Researcher: The target is a DUF4242 domain-containing protein from an unclassified Variovorax.

Target sequence: MPRYLVERTFPEGLEIPVTDVGARACGMVIANNAKRGVTWVHSYVSKDHRKSFCVYDSPNPEAIRETAGDNSLPVDTITEVTVLDPYFYRA

Starting nanobody, numbered sequentially: QVQLVESGGGLVQSGDSLRLSCTASGRDSRIFLMGWYRQAPGKRRELVADIDNRGSAKYADSVKGRFTISRDNTKDTVYLQMNSLKPEDTAVYYCNAYILAKEKDYWGKGTQVTVSS

Modelled complex:
């Protein structure tokens, strides 16, 4: 399954509350993504909370753009990526 | 800023129905999730029902089959139809809206629902 890095910009910033509402919304996002074969791996958020860097496994970038529409999320770029992990290089 | 205005609360008898509504105003941001929470005196606030922008709903077990949530995205309004009300449903009902693109929720001031036996 190809892996993608998705960059998003939030001009007003993300608050990122760890609340019951946030957890409920996260579950709905995961379900919406799964309907299109898109699996969320994890995300990074910039210190100023204005950019996110989301990692997905997806059949193609079009599925990612469709899930962004489903979830009303912006998309700046979608870049196909592979993983480099220091563990791969242990002697 | 998103502002939420609830309406439809009141005093009713056991077995009656009420319909709550909540309208969001004040911003262009799309609201991902809207819902209703309730809090009785001395109790924790609990989810009653919520519904996402695509119409997918979830209900607390205690209200399944009696309450129905619906949403009009063109008016940014969520409705809660409460049938077969019980005294245990007595609480302040709070509207909640969650904007995924801000990862932020907003709360109404609440509306009292009182169900007498």
């Amino acid at each position: 399954m190809p892996r993608y890095l998705v960059e998003r910009t939030f001009p007003e910033g993300l608050e990122i509350p760890v609340t019951d509402v946030g957890a409920r919304a996260c579950g709905m996002v995961i379900a919406n993504n799964a309907k299109r074969g898109v699996t969320w791996v994890h995300s990074y958020v910039s210190k100023d909370h204005r950019k996110s860097f989301c990692v997905y496994d997806s059949p193609n970038p079009e599925a990612i753009r469709e899930t962004a529409g489903d979830n009303s999320l912006p998309v700046d770029t979608i870049t196909e990526v592979t993983v480099l992990d220091p563990y791969f290089y242990r002697a | 800023q998103v502002q939420l205005v609830e309406s439809g609360g009141g005093l009713v008898q056991s077995g009656d129905s009420l319909r709550l509504s909540c309208t969001a105003s004040g911003r262009d941001s799309r609201i991902f999730l809207m819902g209703w929470y309730r809090q009785a005196p001395g109790k924790r606030r609990e989810l009653v029902a919520d519904i996402d922008n695509r119409g997918s709903a979830k209900y607390a077990d205690s209200v399944k089959g009696r309450f129905t949530i619906s949403r009009d995205n063109t008016k940014d309004t969520v409705y809660l139809q409460m049938n077969s009300l019980k005294p245990e449903d007595t609480a302040v009902y709070y509207c909640n809206a969650y904007i995924l693109a801000k990862e932020k929720d907003y709360w109404g001031k609440g509306t009292q629902v009182t169900v007498s036996s």

Modeller: Every structure and binding outcome here is computed rather than measured.

Researcher: The first design changes the binder's Phe32 to His, Arg54 to Leu and Leu100 to Phe. Phe32 lies against target Ala25, Met28, Val29 and Asn71, Arg54 pairs with target Asp70, and Leu100 touches target Val29, Asn71 and Leu73. Assess whether this damages binding.

Modeller: It does; predicted binding suffers, and the binder has no reliable placement. Any of the three could be responsible. The starting nanobody remains the working design.

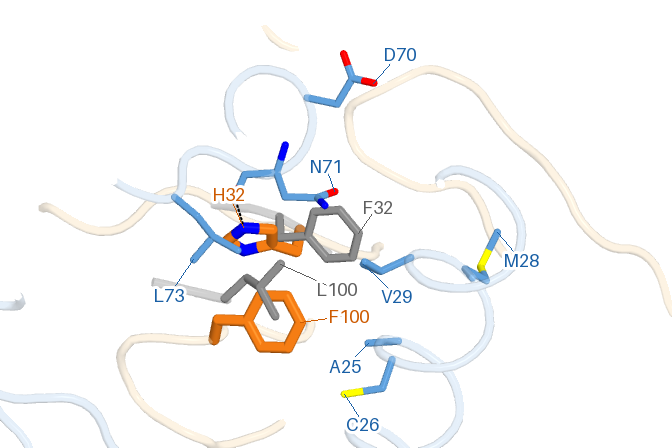
Phe32 to His and Leu100 to Phe near target Met28, Val29 and Asn71, with old side chains gray, new ones orange and target residues blue. Only one of the repeated predictions is pictured each time, with dashes for its possible hydrogen bonds; some don't hold up in repeat predictions, and the text doesn't count them.

Researcher: What would you expect from Phe32 to Val alone, at that same CDR1 contact?

Modeller: Expect weaker binding, with an uncertain pose. Valine is hydrophobic too, but probably too short to cover the helical surface that the ring spans.

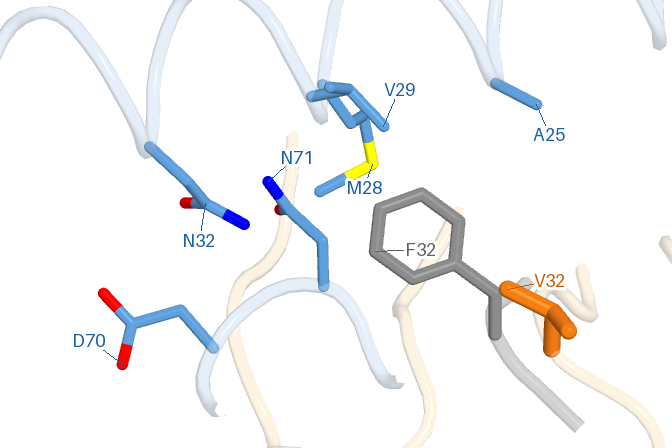
Phe32 to Val near target Ala25, Met28, Val29 and Asn71.

Researcher: Would Asp105 to Trp make the binder better? This CDR3 residue rests on target Val21.

Modeller: Probably not; it looks worse, and no dependable pose emerges. The large indole ring may not fit beside the helix.

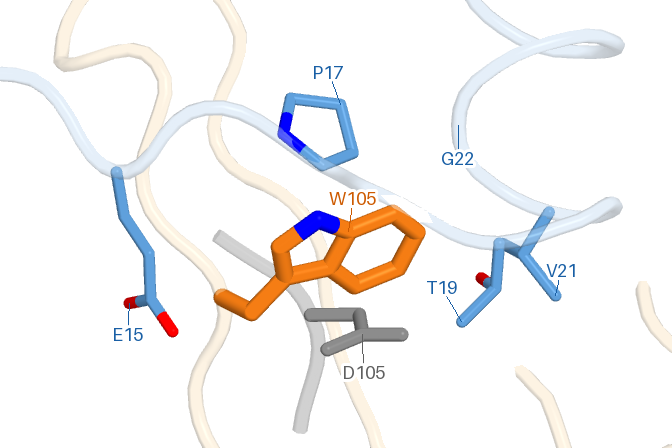
Asp105 to Trp near target Thr19 and Val21.

Researcher: Assess whether Asn96 to Leu, Glu103 to Met and Asp105 to Ser damage binding. In CDR3, Asn96 and Asp105 touch target Val21, while Glu103 touches target Leu14 and Ile16, with a backbone hydrogen bond to the latter.

Modeller: They don't; predicted binding improves, and this becomes the working design. Leu96 and Met103 keep those neighbours, though the backbone bond goes. Ser105 only grazes Val21, and binder Leu33 loses target Ala25. Nonpolar side chains plausibly suit these greasy partners better, but no single mutation can take the credit.

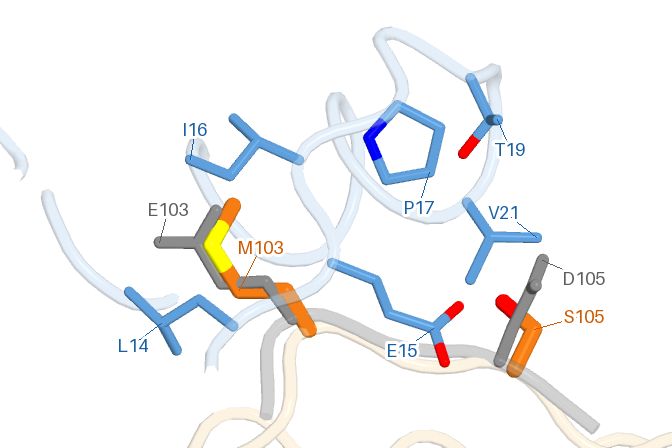
Glu103 to Met and Asp105 to Ser near target Leu14, Ile16 and Val21.

Researcher: What about Leu33 to Tyr, Leu96 to Ile and Lys102 to Asp? The leucines touch target Met28 and Val21 respectively. Lys102 has a salt bridge to target Glu12 and a backbone bond to Glu15.

Modeller: Expect weaker binding, without a trustworthy pose. Placing an acid beside the target's glutamates is one suspect, though the other mutations may contribute.

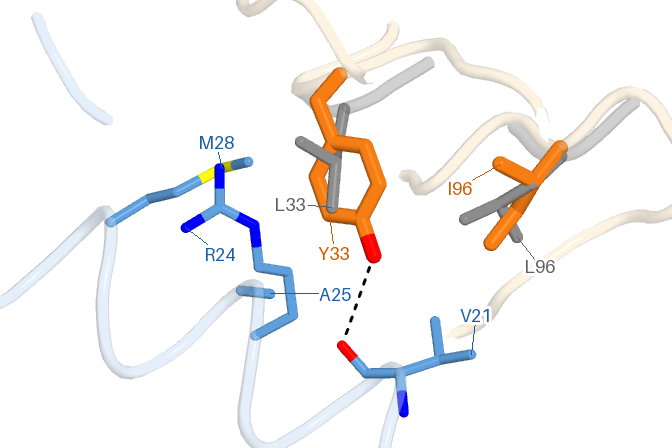
Leu33 to Tyr and Leu96 to Ile near target Val21 and Met28.

Researcher: Would Arg54 to Thr help? In CDR2, the arginine pairs with target Asp70 but also lies near target Arg36.

Modeller: Probably, yes, so it joins the working design. Thr54 still touches Asp70. Binder Asp52 and Ser56 gain hydrogen bonds to target Asn32 and Lys35 respectively, and Leu33 regains Ala25. Relieving repulsion from Arg36 may outweigh losing the salt bridge.

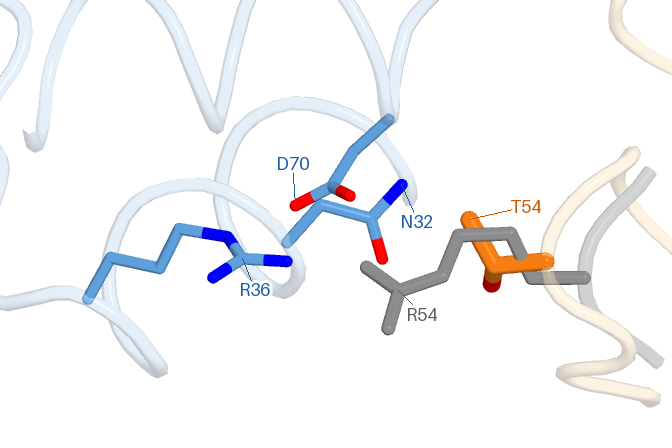
Arg54 to Thr near target Asn32, Arg36 and Asp70.

Researcher: Assess whether Lys58 to Asp damages binding. This CDR2 lysine sits against target Arg24.

Modeller: It doesn't; modelled binding improves, and the mutation is kept. Asp58 forms a salt bridge with Arg24, apparently turning repulsion into attraction.

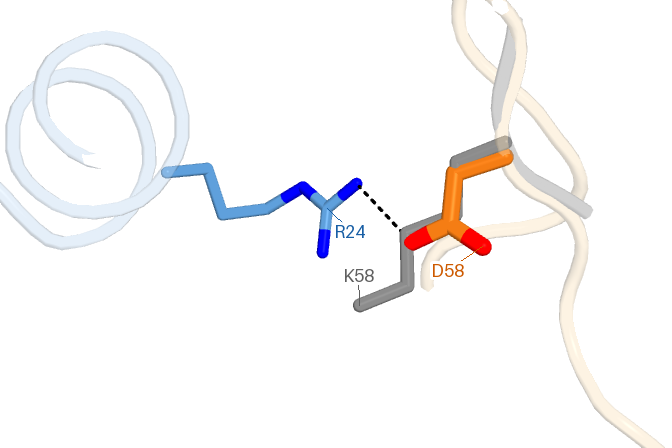
Lys58 to Asp near target Arg24.

Researcher: What would you expect from Leu33 to Asp, Asp52 to Thr and Tyr98 to His? Leu33 touches target Ala25 and Met28, Asp52 meets target Met28 and Asn32, and Tyr98 covers target Val21, Gly22 and Ala25.

Modeller: Expect much weaker binding, with no settled pose. Charge or polarity against this nonpolar helix face could be costly, as could disturbing the Asn32 bond.

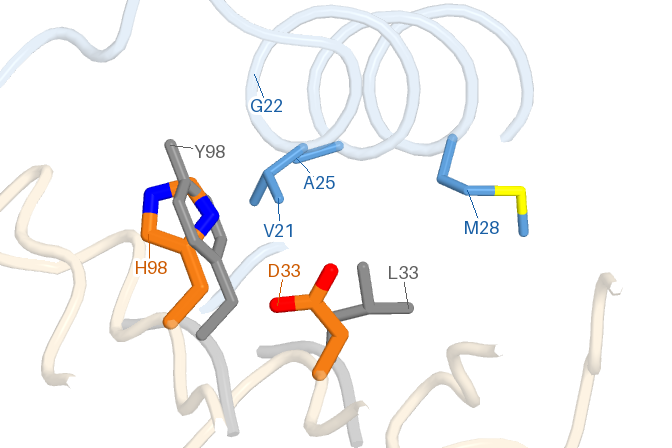
Tyr98 to His and Leu33 to Asp near target Val21, Ala25 and Met28.

Researcher: Would Asp28 to Ser with Phe32 to Pro be better? Binder Asp28 is near the like-charged target Glu12, and Phe32 spans target Ala25, Met28, Val29 and Asn71.

Modeller: Probably not; it looks far worse. Ser28 has no lasting contact, and Pro32 merely brushes Asn71. Binder Arg30 and Asn53 lose target Ser72, and Ser56 loses Lys35. Removing the ring likely outweighs any relief of repulsion.

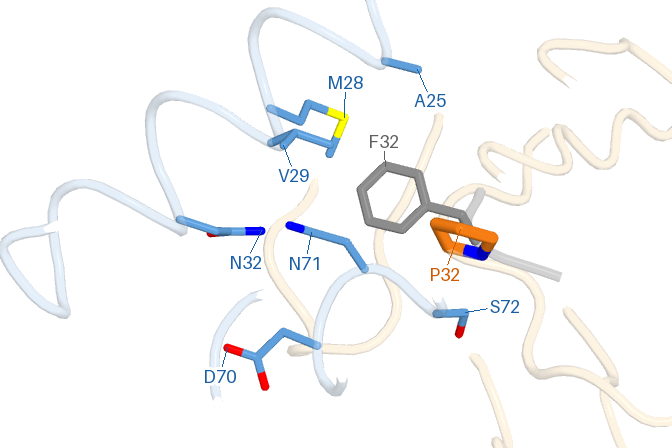
Phe32 to Pro near target Met28, Val29 and Asn71.

Researcher: Assess whether Phe32 to Leu and Met103 to Ala damage binding. Phe32 has those same partners, and Met103 rests on target Leu14.

Modeller: They do; predicted binding suffers badly. Leu32 only skims Ala25, Val29 and Asn71, Ala103 hardly reaches target Glu15, and Ser56 loses its Lys35 bond. Both replacements probably leave hydrophobic surface uncovered.

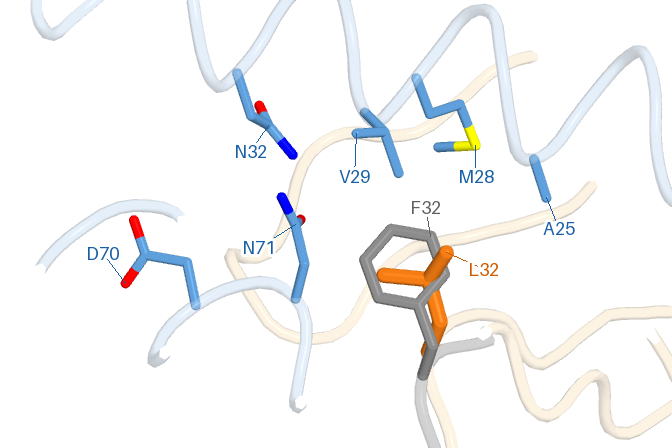
Phe32 to Leu near target Ala25, Met28, Val29 and Asn71.

Researcher: What would you expect from Ala101 to Val, where CDR3 meets target Phe10?

Modeller: Weaker binding, likely. Val101 still touches Phe10, so the contacts don't explain it. The branched side chain may be cramped.

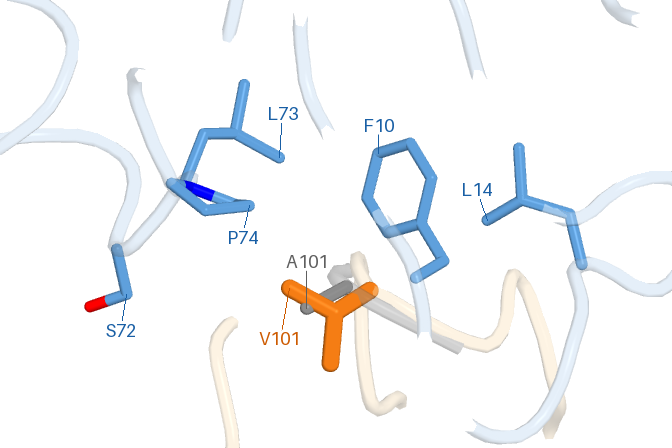
Ala101 to Val near target Phe10, Leu14 and Leu73.

Researcher: Would Asp52 to Val, Leu100 to Arg and Lys102 to Val improve things? Asp52 bonds to target Asn32, Leu100 sits among target Val29, Asn71 and Leu73, and Lys102 pairs with target Glu12.

Modeller: Probably not; it looks far worse, and the docking is unreliable. The valines cannot make those polar side-chain bonds, and arginine brings charge to a largely nonpolar site. Their shares can't be separated.

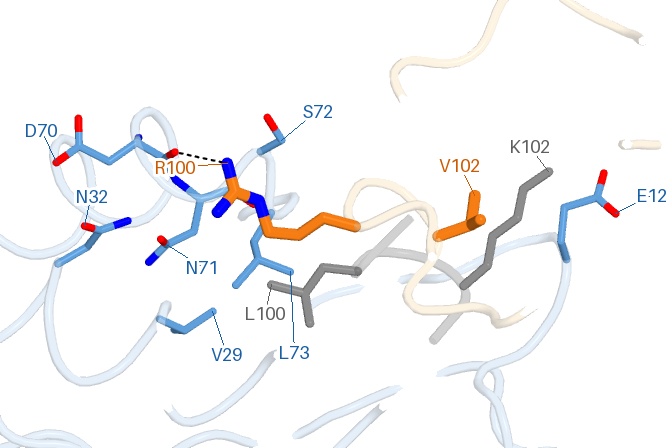
Leu100 to Arg and Lys102 to Val near target Glu12, Val29 and Leu73.

Researcher: Assess whether Ser56 to Thr and Tyr98 to Arg damage binding. Ser56 bonds to target Lys35, and Tyr98 lies over target Val21, Gly22 and Ala25.

Modeller: They do; predicted binding drops sharply, with no clear pose. Threonine retains a hydroxyl, so I suspect the loss of the flat ring over those small residues.

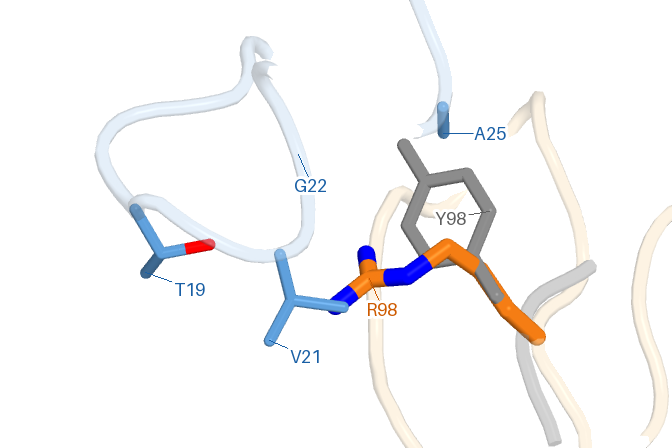
Tyr98 to Arg near target Val21, Gly22 and Ala25.

Researcher: And what if Ser56 to Gln, Tyr98 to Arg and Leu100 to Arg are combined, at the Lys35 bond and those two hydrophobic contacts?

Modeller: Expect much weaker binding, again without a credible placement. Two positive charges on mostly nonpolar surface are a plausible cause, though Gln56 may matter too.

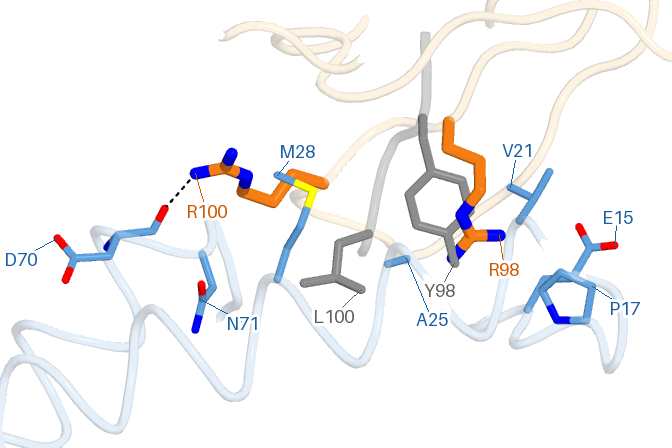
Leu100 to Arg and Tyr98 to Arg near target Val21, Ala25 and Asn71.

Researcher: Would Asp52 to Val alone be better? The aspartate touches target Met28 and hydrogen-bonds to target Asn32.

Modeller: Probably not; it looks far worse. Val52 keeps Met28 but loses the bond, and Leu33 slips off Ala25. This position seems to need a polar partner for Asn32.

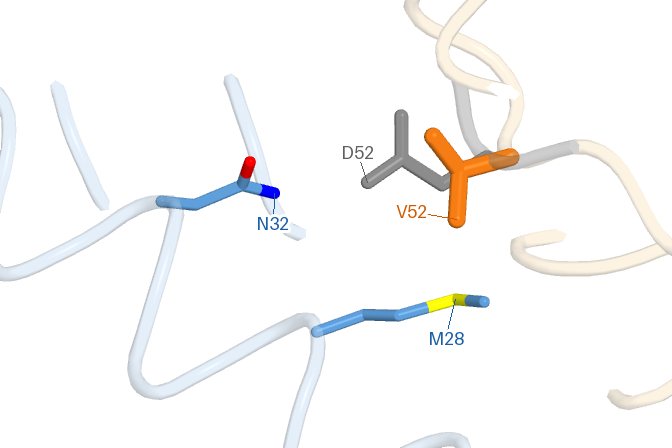
Asp52 to Val near target Met28 and Asn32.

Researcher: Assess whether Asn53 to Arg and Thr54 to Leu damage binding. Asn53 hydrogen-bonds to target Ser72 and the backbone of Asp70, and Thr54 touches Asp70.

Modeller: They don't; predicted binding improves, giving a new working design. Arg53 only grazes Ser72, and Ser56 loses its Lys35 bond, but Leu54 reaches both Asn32 and Asp70. Broader packing may compensate, although neither mutation is isolated. Leu54 also appeared in the first design, so a losing combination needn't condemn each member.

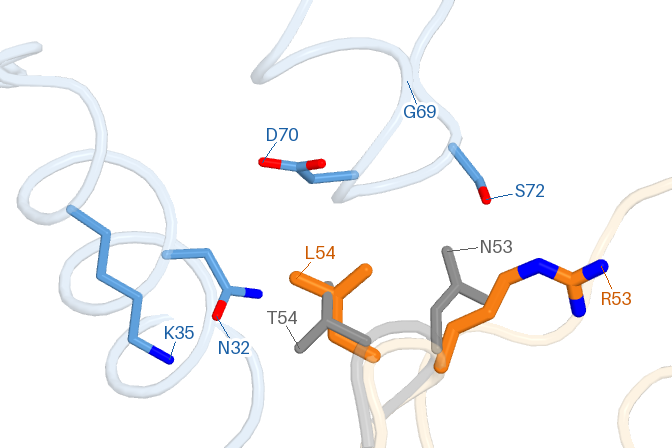
Thr54 to Leu and Asn53 to Arg near target Asn32, Asp70 and Ser72.

Researcher: What would you expect from returning Ser105 to Asp? The serine lightly contacts target Thr19 and Val21.

Modeller: Expect roughly unchanged binding, so Ser105 stays. Asp105 packs against both and hydrogen-bonds to Thr19, while Arg53 gains a bond to Ser72. The extra contacts bring no evident benefit, which suggests that Ser105 mattered little in the earlier triple mutation.

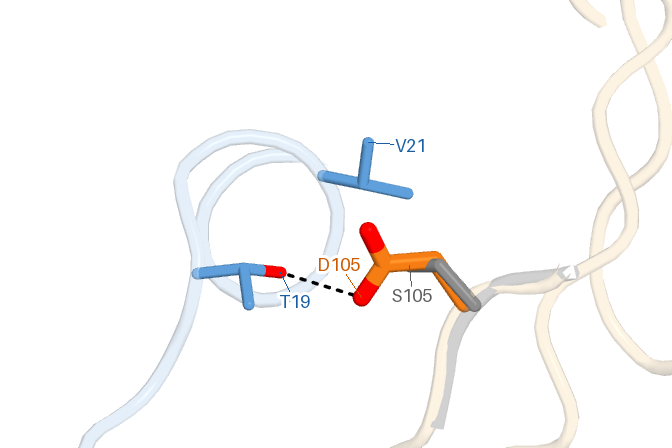
Ser105 to Asp near target Thr19 and Val21.

Researcher: Would Lys102 to Arg help? The lysine has its salt bridge to target Glu12 and backbone bond to Glu15.

Modeller: Probably not; it looks unchanged, and Lys102 stays. Arginine keeps both interactions and adds packing against Glu12, so either positive side chain seems adequate.

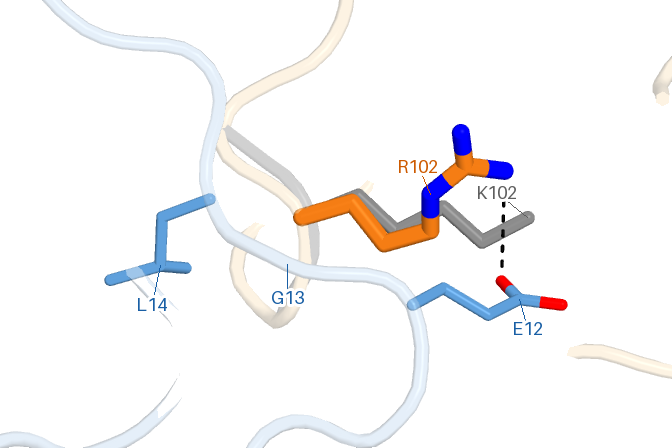
Lys102 to Arg near target Glu12, Gly13 and Leu14.

Researcher: Assess whether Leu54 to Phe, Tyr98 to Phe and Leu100 to Ile damage binding. Their respective target partners are Asn32 and Asp70; Val21, Gly22 and Ala25; and Val29, Asn71 and Leu73.

Modeller: They do; predicted binding suffers greatly. All three keep their partners, and Ile100 adds Ala25. Binder Arg53 bonds to the Asp70 backbone and Met103 reaches target Val18 and Cys26, but Phe32 loses Asn71 and Ala101 loses Phe10. The loops may have shifted, though the contacts don't account for so large a drop.

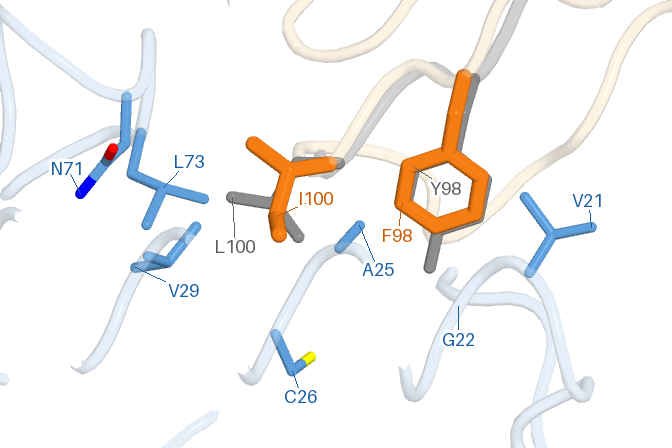
Leu100 to Ile and Tyr98 to Phe near target Val21, Ala25, Val29 and Leu73.

Researcher: Which design is best overall?

Modeller: The one with Asn53 to Arg, Arg54 to Leu, Lys58 to Asp, Asn96 to Leu, Glu103 to Met and Asp105 to Ser. It is predicted to bind far better than the start, with a confidently modelled interface.

Final sequence: QVQLVESGGGLVQSGDSLRLSCTASGRDSRIFLMGWYRQAPGKRRELVADIDRLGSADYADSVKGRFTISRDNTKDTVYLQMNSLKPEDTAVYYCLAYILAKMKSYWGKGTQVTVSS

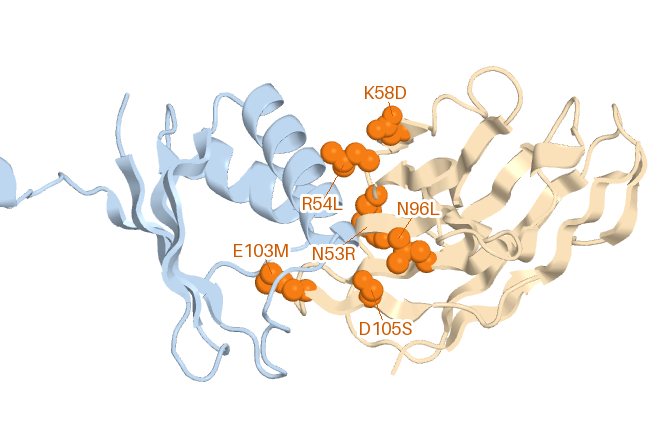
The whole final complex, with the target pale blue, the binder pale orange and side chains that differ from the start as orange spheres.

Researcher: What does this target want from a binder?

Modeller: The predictions favor hydrophobic cover for the target helix from Val21 to Val29, supplied by binder Phe32, Leu33, Leu96, Tyr98 and Leu100, with Met103 against target Leu14 and Ile16. The case for Phe32 is clearest, since the others changed only in groups.

Around that core, they favor Asp50 and Asp58 facing target Arg24, Asp52 bonding to Asn32, and an uncharged Thr or Leu at binder position 54. The target's Glu12 suits Lys or Arg at 102, and its Glu15 pairs with Lys104.

They disfavor shrinking Phe32, enlarging Ala101, putting Val at 52 or Trp at 105, and placing positive side chains beside the target's arginines. Charge on the hydrophobic core also looks risky, and extra contacts alone don't ensure better predicted binding.